Student: The target is profilin-1 (pfn-1) from Caenorhabditis elegans: MSGWNAYIDTMTAAAPSIKRCAIVGAADGSVWARTEADNVFKASEEELKTFVALFNDVTQVPAKGADIEGVHYVVPRTEESLIFGKKENTGFFAVKTKSAVLIAVYEGPNEVAAQVRKAVESMQTYLNNAGY

The starting nanobody is: QVQLQESGGGLVQPGGSLRLSCAASGFTFSDYYMYWVRQAPEKGLEWVSTISSSGSTIYYKDSVKGRFTVSRDNAKNTLYLQMNSLKPEDAAQYYCATDAPSGEPDAYYFDYRGQGTQVTVSS

The predicted pose of the binder on its target:
Amino acid sequence: MSGWNAYIDTMTAAAPSIKRCAIVGAADGSVWARTEADNVFKASEEELKTFVALFNDVTQVPAKGADIEGVHYVVPRTEESLIFGKKENTGFFAVKTKSAVLIAVYEGPNEVAAQVRKAVESMQTYLNNAGY
Amino acid sequence: QVQLQESGGGLVQPGGSLRLSCAASGFTFSDYYMYWVRQAPEKGLEWVSTISSSGSTIYYKDSVKGRFTVSRDNAKNTLYLQMNSLKPEDAAQYYCATDAPSGEPDAYYFDYRGQGTQVTVSS
Repeated sequence: MSGWNAYIDTMTAAAPSIKRCAIVGAADGSVWARTEADNVFKASEEELKTFVALFNDVTQVPAKGADIEGVHYVVPRTEESLIFGKKENTGFFAVKTKSAVLIAVYEGPNEVAAQVRKAVESMQTYLNNAGY
Repeated sequence: QVQLQESGGGLVQPGGSLRLSCAASGFTFSDYYMYWVRQAPEKGLEWVSTISSSGSTIYYKDSVKGRFTVSRDNAKNTLYLQMNSLKPEDAAQYYCATDAPSGEPDAYYFDYRGQGTQVTVSS
């Protein structure tokens, strides 16, 4: 699991507006890696288990929204393997790979949201191609 | 250049109806998701509705479900919001938004660029 920290670094470098992010197991929400120190990703085990289960049927998510780090987000749309959440000047992108869910929490205007999406989708593609 | 122009707002009584329009240009409208968002005084921007490029997938904020209907006419490059049973809490400046690329960078969410249209609901 120590090698997973390099992927955290890659995503945060690709989109500096990412304030916190994590890679968690798709089956149970177990944390494989996360941002630490001043930008600790602080989601509970129970919250992450509930969150990754949203990918079992993404079509139901927009009506209810989603919770991460104790914050409730509106989810204006979903795609088969992507959930985008928004709250005021903050948001998240979460993408599912074969084995994992990548979660990136950002702050800023719509322009930085596009950069965050590109960063997590690039990593999604890389991990899927590597069999994860 | 992406341009979005909202119209159709106005003053109505509670329970009344309005139909908002959003004229779009500068991008291939039929390729992109469209959104309605609103902003009340001293509140942040609030998402209202989403409609897919073909119109086949539609989402609503829970508080407007059953009262609002989003639609689009891809031949006219126009997005609509039919608002029925209006409540005082629906009063806001309404904007349409899109994911359409503005050139560089290409992939924005909630890219709203119009002046908006005001909906006022008076008791």

Tutor: Every structure and effect here comes from computational prediction rather than measurement.

Student: With each chain numbered sequentially, does p.Thr98Lys + p.Ala107Ser + p.Tyr109Trp in the binder's CDR3 improve or worsen predicted binding?

Tutor: It worsens it, so the starting design remains the incumbent. Neither version can be placed on the target with confidence, which leaves no contacts to explain the drop.

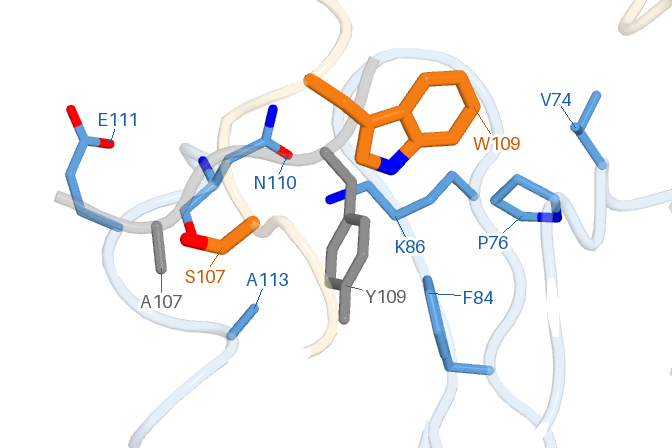
Replacements p.Ala107Ser + p.Tyr109Trp near target Pro76, Phe84 and Asn110, with the old binder overlaid on the new pose, old side chains gray, new ones orange and target residues blue. Here and below, any dashes link polar atoms that lie close in one sampled model; the discussion ignores those that don't recur across predictions.

Student: Is the p.Ala107Trp variant expected to outperform the incumbent?

Tutor: No, it is on par and is not kept. The alanine version has no reliable placement, and the much larger tryptophan only grazes target Arg117.

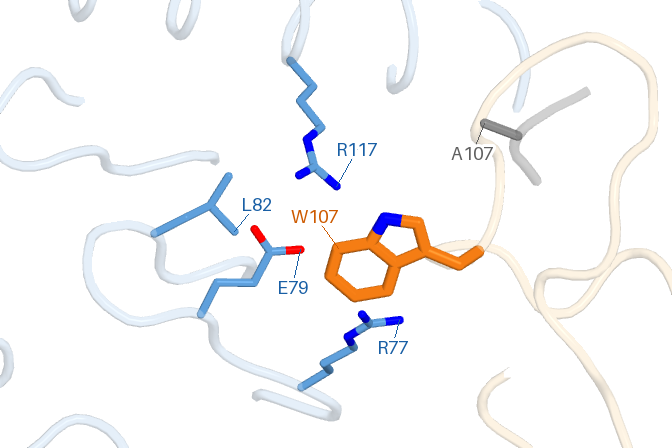
Replacement p.Ala107Trp with target Arg77, Glu79, Leu82 and Arg117, the old binder overlaid on the new pose.

Student: Is p.Ala107Ser + p.Tyr108Leu bad news for predicted binding?

Tutor: Probably, yes, and the starting design stays. CDR3 gains a small polar side chain and trades an aromatic one for an aliphatic one, but the pose is too uncertain, before and after, to suggest a reason.

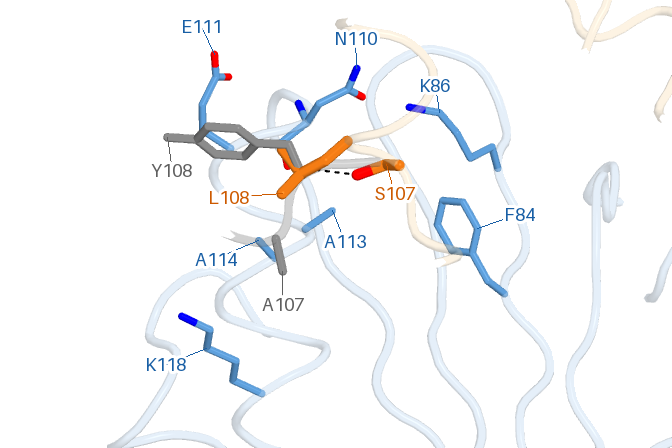
Replacements p.Ala107Ser + p.Tyr108Leu with target Phe84, Lys86, Asn110 and Glu111.

Student: Does p.Ala107Leu + p.Phe110Ala leave binding unchanged?

Tutor: No, predicted binding rises sharply, and this becomes the incumbent. The binder now has a defined pose, with its Leu107 against target Pro76, a nonpolar ring that suits leucine. Binder Ala110 makes no lasting target contact. The leucine may supply useful packing, or removing the phenyl ring may let CDR3 settle, but this round cannot separate the two.

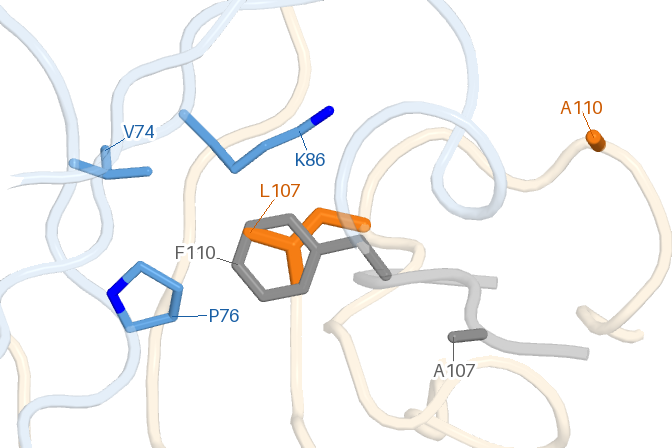
Replacements p.Ala107Leu + p.Phe110Ala with target Val74, Pro76 and Lys86, the old binder overlaid on the new pose.

Student: Does p.Leu107Tyr + p.Tyr109Trp + p.Ala110Phe improve or worsen modelled binding?

Tutor: It worsens it, so the incumbent stands. Binder Tyr107 loses the leucine's contact with target Pro76. The other two positions, previously without stable contacts, now engage: Trp109 lies against target Pro76, Phe84, Gly85 and Lys86, and Phe110 against target Val74 and Lys86.

The pose shifts, however. Despite gains elsewhere, binder Gly103 loses its backbone hydrogen bond to target Arg77, and binder Glu104 loses its packing on target Phe93 and its salt bridge to Arg117. The added aromatic packing seems not to repay those losses.

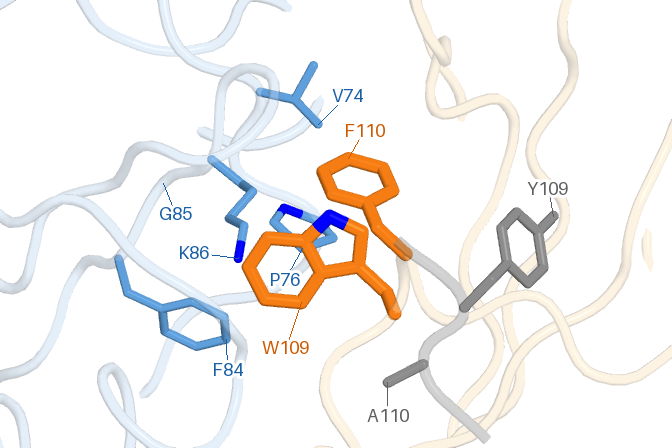
Replacements p.Tyr109Trp + p.Ala110Phe with target Val74, Pro76, Phe84 and Lys86, the old binder overlaid on the new pose.

Student: Would p.Leu107Tyr + p.Tyr109Trp + p.Ala110Tyr outperform the incumbent?

Tutor: No, it is predicted to underperform and is set aside. The pose moves again. Binder position 107 leaves target Pro76 for Phe84, Phe93, Asn110 and Ala113, hydrogen bonding to the backbone of that asparagine. Binder Trp109 meets target Asn110 and Glu111, while binder Tyr110 makes only glancing contact. New hydrogen bonds reach target Arg77, but the same interactions of binder Gly103 and Glu104 disappear, which may be the greater cost.

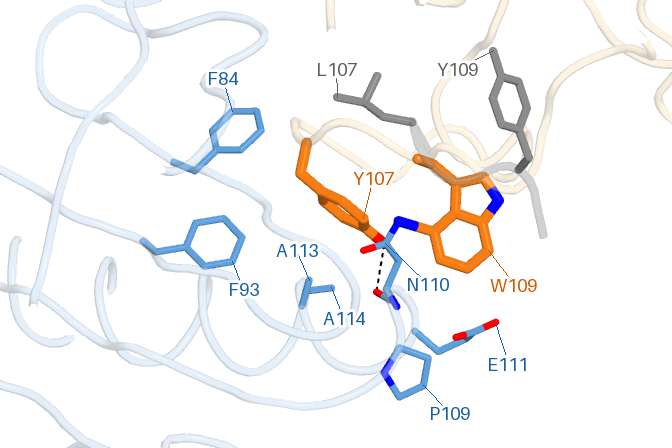
Replacements p.Leu107Tyr + p.Tyr109Trp with target Phe84, Phe93, Asn110 and Glu111, the old binder overlaid on the new pose.

Student: Is p.Tyr108Trp + p.Tyr109Arg bad news for the binder?

Tutor: Neither good nor bad in the prediction, so it is not carried forward. Binder Tyr108 rests on target Lys86, Lys87 and Glu88, and tryptophan covers a similar patch of Val74, Lys86 and Glu88, so one ring plausibly substitutes for the other. Binder Arg109 just brushes target Asn110 and Glu111, where tyrosine has no consistent contact. A new backbone hydrogen bond from binder Pro105 to target Lys86 brings no evident net gain.

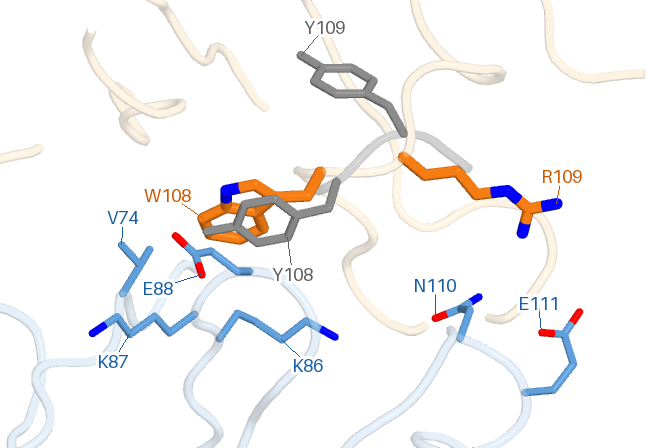
Replacements p.Tyr108Trp + p.Tyr109Arg with target Val74, Lys86, Glu88 and Glu111.

Student: Does p.Leu107Ser + p.Ala110Trp leave binding where it is?

Tutor: No, predicted binding falls steeply, and the incumbent holds. Binder Ser107 gives up the packing on target Pro76 and only skims Arg77, Ala114 and Arg117. Binder Trp110, unlike alanine, presses on target Val74, Pro76 and Lys86 and makes a backbone hydrogen bond to target Asn110. In the shifted pose, binder Gly103 loses its bond to target Arg77, and binder Glu104 trades target Phe93 and Arg117 for Lys118. Losing leucine, adding bulk, or both may displace the loop.

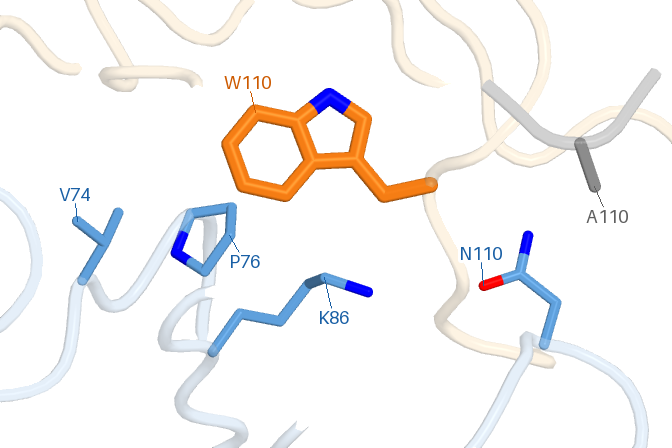
Replacement p.Ala110Trp with target Val74, Pro76, Lys86 and Asn110, the old binder overlaid on the new pose.

Student: Can you tell me whether p.Ala100Tyr + p.Tyr109Arg + p.Ala110Val improves or worsens predicted binding?

Tutor: It improves it, and all three replacements enter the incumbent. None of these positions touches the target consistently before or after, so contacts do not explain the gain. An effect on the shape of CDR3 is possible, but no single replacement can be credited.

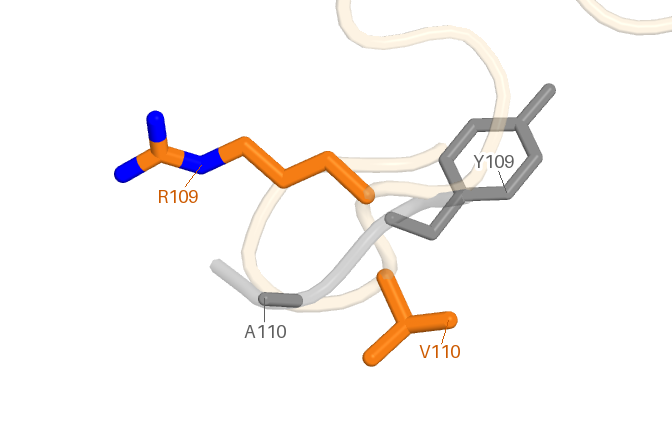
Replacements p.Tyr109Arg + p.Ala110Val, with no target residue near enough to draw.

Student: Is it correct to expect p.Ser102Glu to outperform this incumbent?

Tutor: No, computed performance is on par, so serine stays. Binder Ser102 lightly touches target Asn110, whereas glutamate puts a negative charge near target Glu111. Like charges repel, yet no net penalty shows.

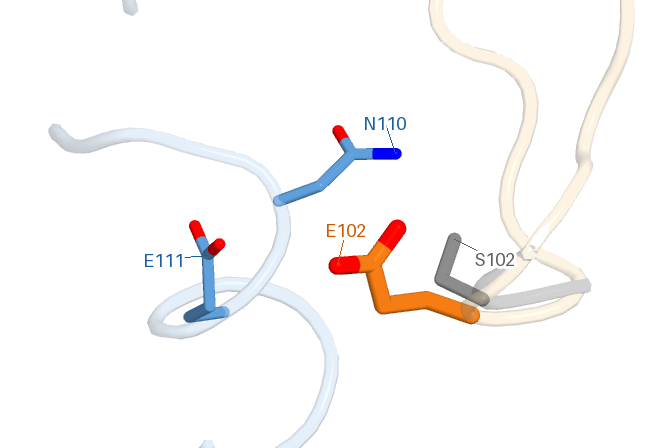
Replacement p.Ser102Glu with target Asn110 and Glu111.

Student: Is p.Tyr100Thr + p.Glu104Tyr bad news for predicted binding?

Tutor: Yes, and the pair is dropped. Binder position 100 has no regular target contact either way. Binder Tyr104 keeps the packing on target Phe93 and the backbone hydrogen bond to target Asn110, and adds further packing, but offers Arg117 a hydrogen bond in place of a salt bridge.

Elsewhere, binder Arg109 gains a salt bridge to target Glu111, while binder Tyr35 loses its hydrogen bond to target Arg77 and binder Asp62 its packing on target Ala63 and Lys64. Losing the charge opposite Arg117 is a plausible cause, though the replacement at 100 may contribute.

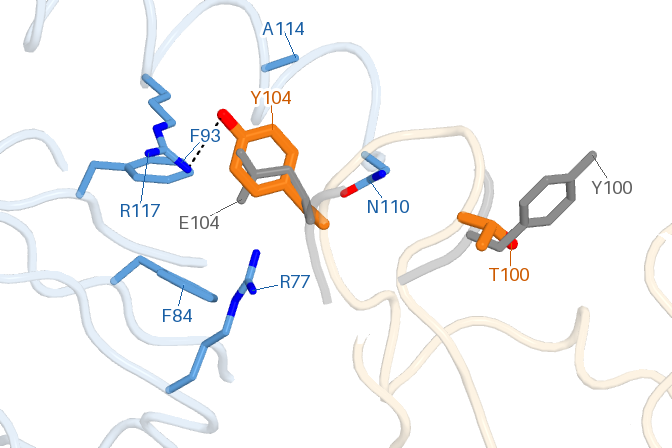
Replacements p.Tyr100Thr + p.Glu104Tyr with target Arg77, Phe93, Asn110 and Arg117.

Student: Does p.Tyr33Glu, in CDR1, leave binding unchanged?

Tutor: No, expected binding drops a long way, so tyrosine is retained. Binder Tyr33 lies against target Arg77, and with glutamate the nanobody can no longer be placed reliably. An acid might seem a natural partner for arginine, but this lone replacement suggests that the site needs the broad ring to pack against.

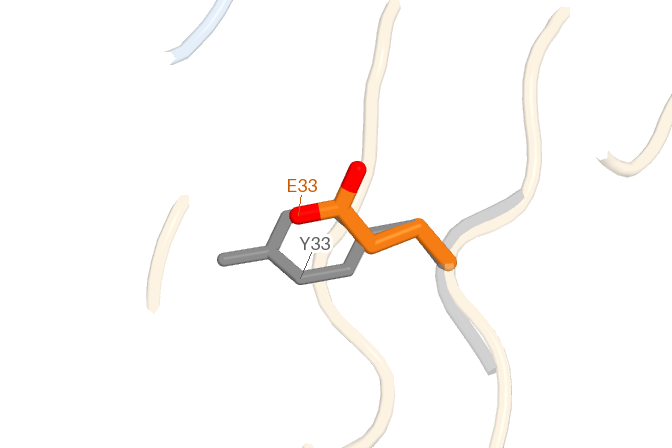
Replacement p.Tyr33Glu, the old binder overlaid on the new pose, with no target residue near enough to draw.

Student: Does p.Ser102Glu + p.Val110Thr outperform the incumbent in predicted binding?

Tutor: Yes, slightly, and it takes over. Binder Glu102 packs against target Asn110, which serine only grazes, though it sits near the like charge of target Glu111. Neither valine nor the similarly sized, more polar threonine at binder position 110 holds a target contact. Since p.Ser102Glu alone is neutral, the small gain seems to need the threonine, by itself or in combination.

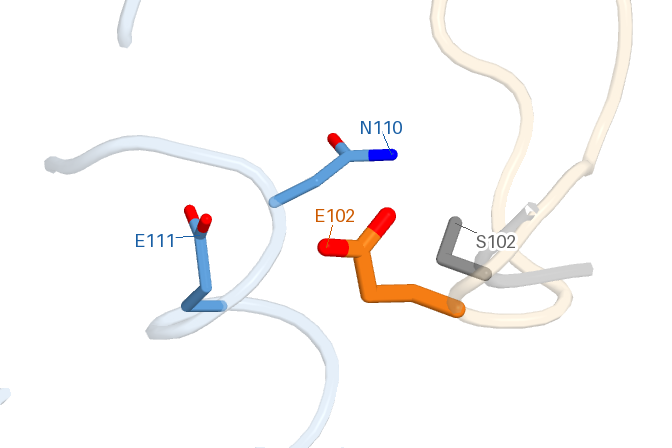
Replacement p.Ser102Glu beside target Asn110 and Glu111.

Student: Does p.Tyr33Thr + p.Glu104Tyr + p.Pro105Tyr come out ahead of the incumbent?

Tutor: No, it is predicted to fall far behind and is not kept. No dependable pose remains. The binder loses the ring against target Arg77, the charge opposite target Arg117, and a proline that rests on target Pro76 and Phe84 while its backbone hydrogen bonds to Lys86 and Asn110. Proline may also stiffen the loop, but the blame cannot be divided among the three.

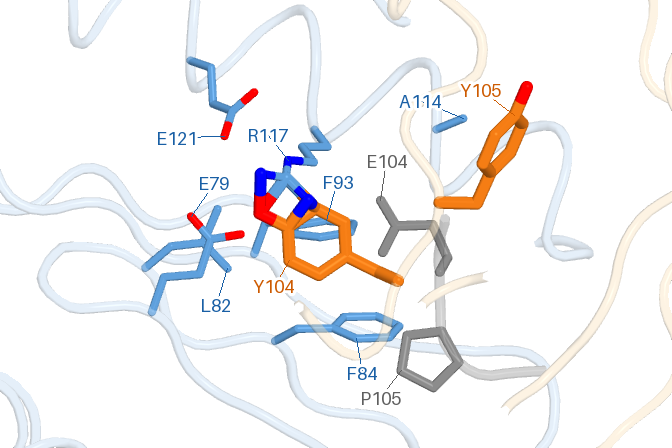
Replacements p.Glu104Tyr + p.Pro105Tyr with target Phe84, Phe93, Ala114 and Arg117.

Student: Which design is best overall?

Tutor: The one carrying p.Ala100Tyr + p.Ser102Glu + p.Ala107Leu + p.Tyr109Arg + p.Phe110Thr. It is predicted to bind far better than the start, with moderate confidence in its interface.

Its sequence is: QVQLQESGGGLVQPGGSLRLSCAASGFTFSDYYMYWVRQAPEKGLEWVSTISSSGSTIYYKDSVKGRFTVSRDNAKNTLYLQMNSLKPEDAAQYYCATDYPEGEPDLYRTDYRGQGTQVTVSS

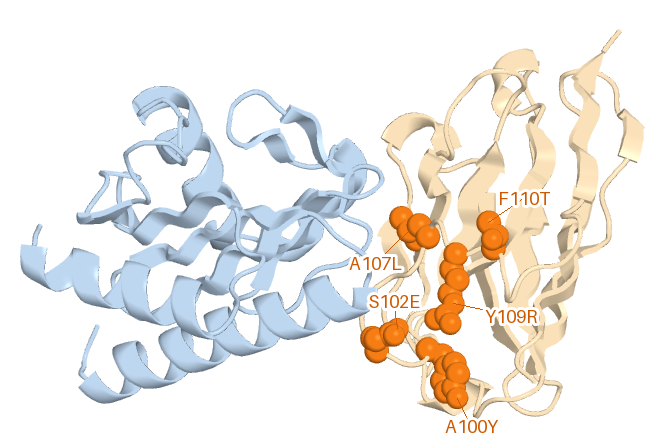
The whole final complex, with the target pale blue, the binder pale orange and side chains that differ from the start as orange spheres.

Student: What does this target want from a binder?

Tutor: The predictions favor surrounding target Pro76 and Arg77. Binder Tyr35, Trp47, Thr50, Pro105 and Leu107 pack around the proline. The arginine receives a ring from binder Tyr33, a salt bridge from Asp99, and hydrogen bonds from Tyr35 and the Gly103 backbone. Binder Tyr59 and Asp62 extend the interface toward target Pro62 and Ala63, although many of these supporting positions go untested.

In CDR3, the predictions favor glutamate at 104 facing target Arg117, proline at 105, leucine at 107, and alanine, valine or threonine at 110, all inferred from combined replacements. Position 108 appears to accept tyrosine or tryptophan. They disfavor trading binder Tyr33 for an acid, replacing Leu107 while putting an aromatic residue at 110, and gaining extra packing at the expense of the contacts made by Gly103 and Glu104.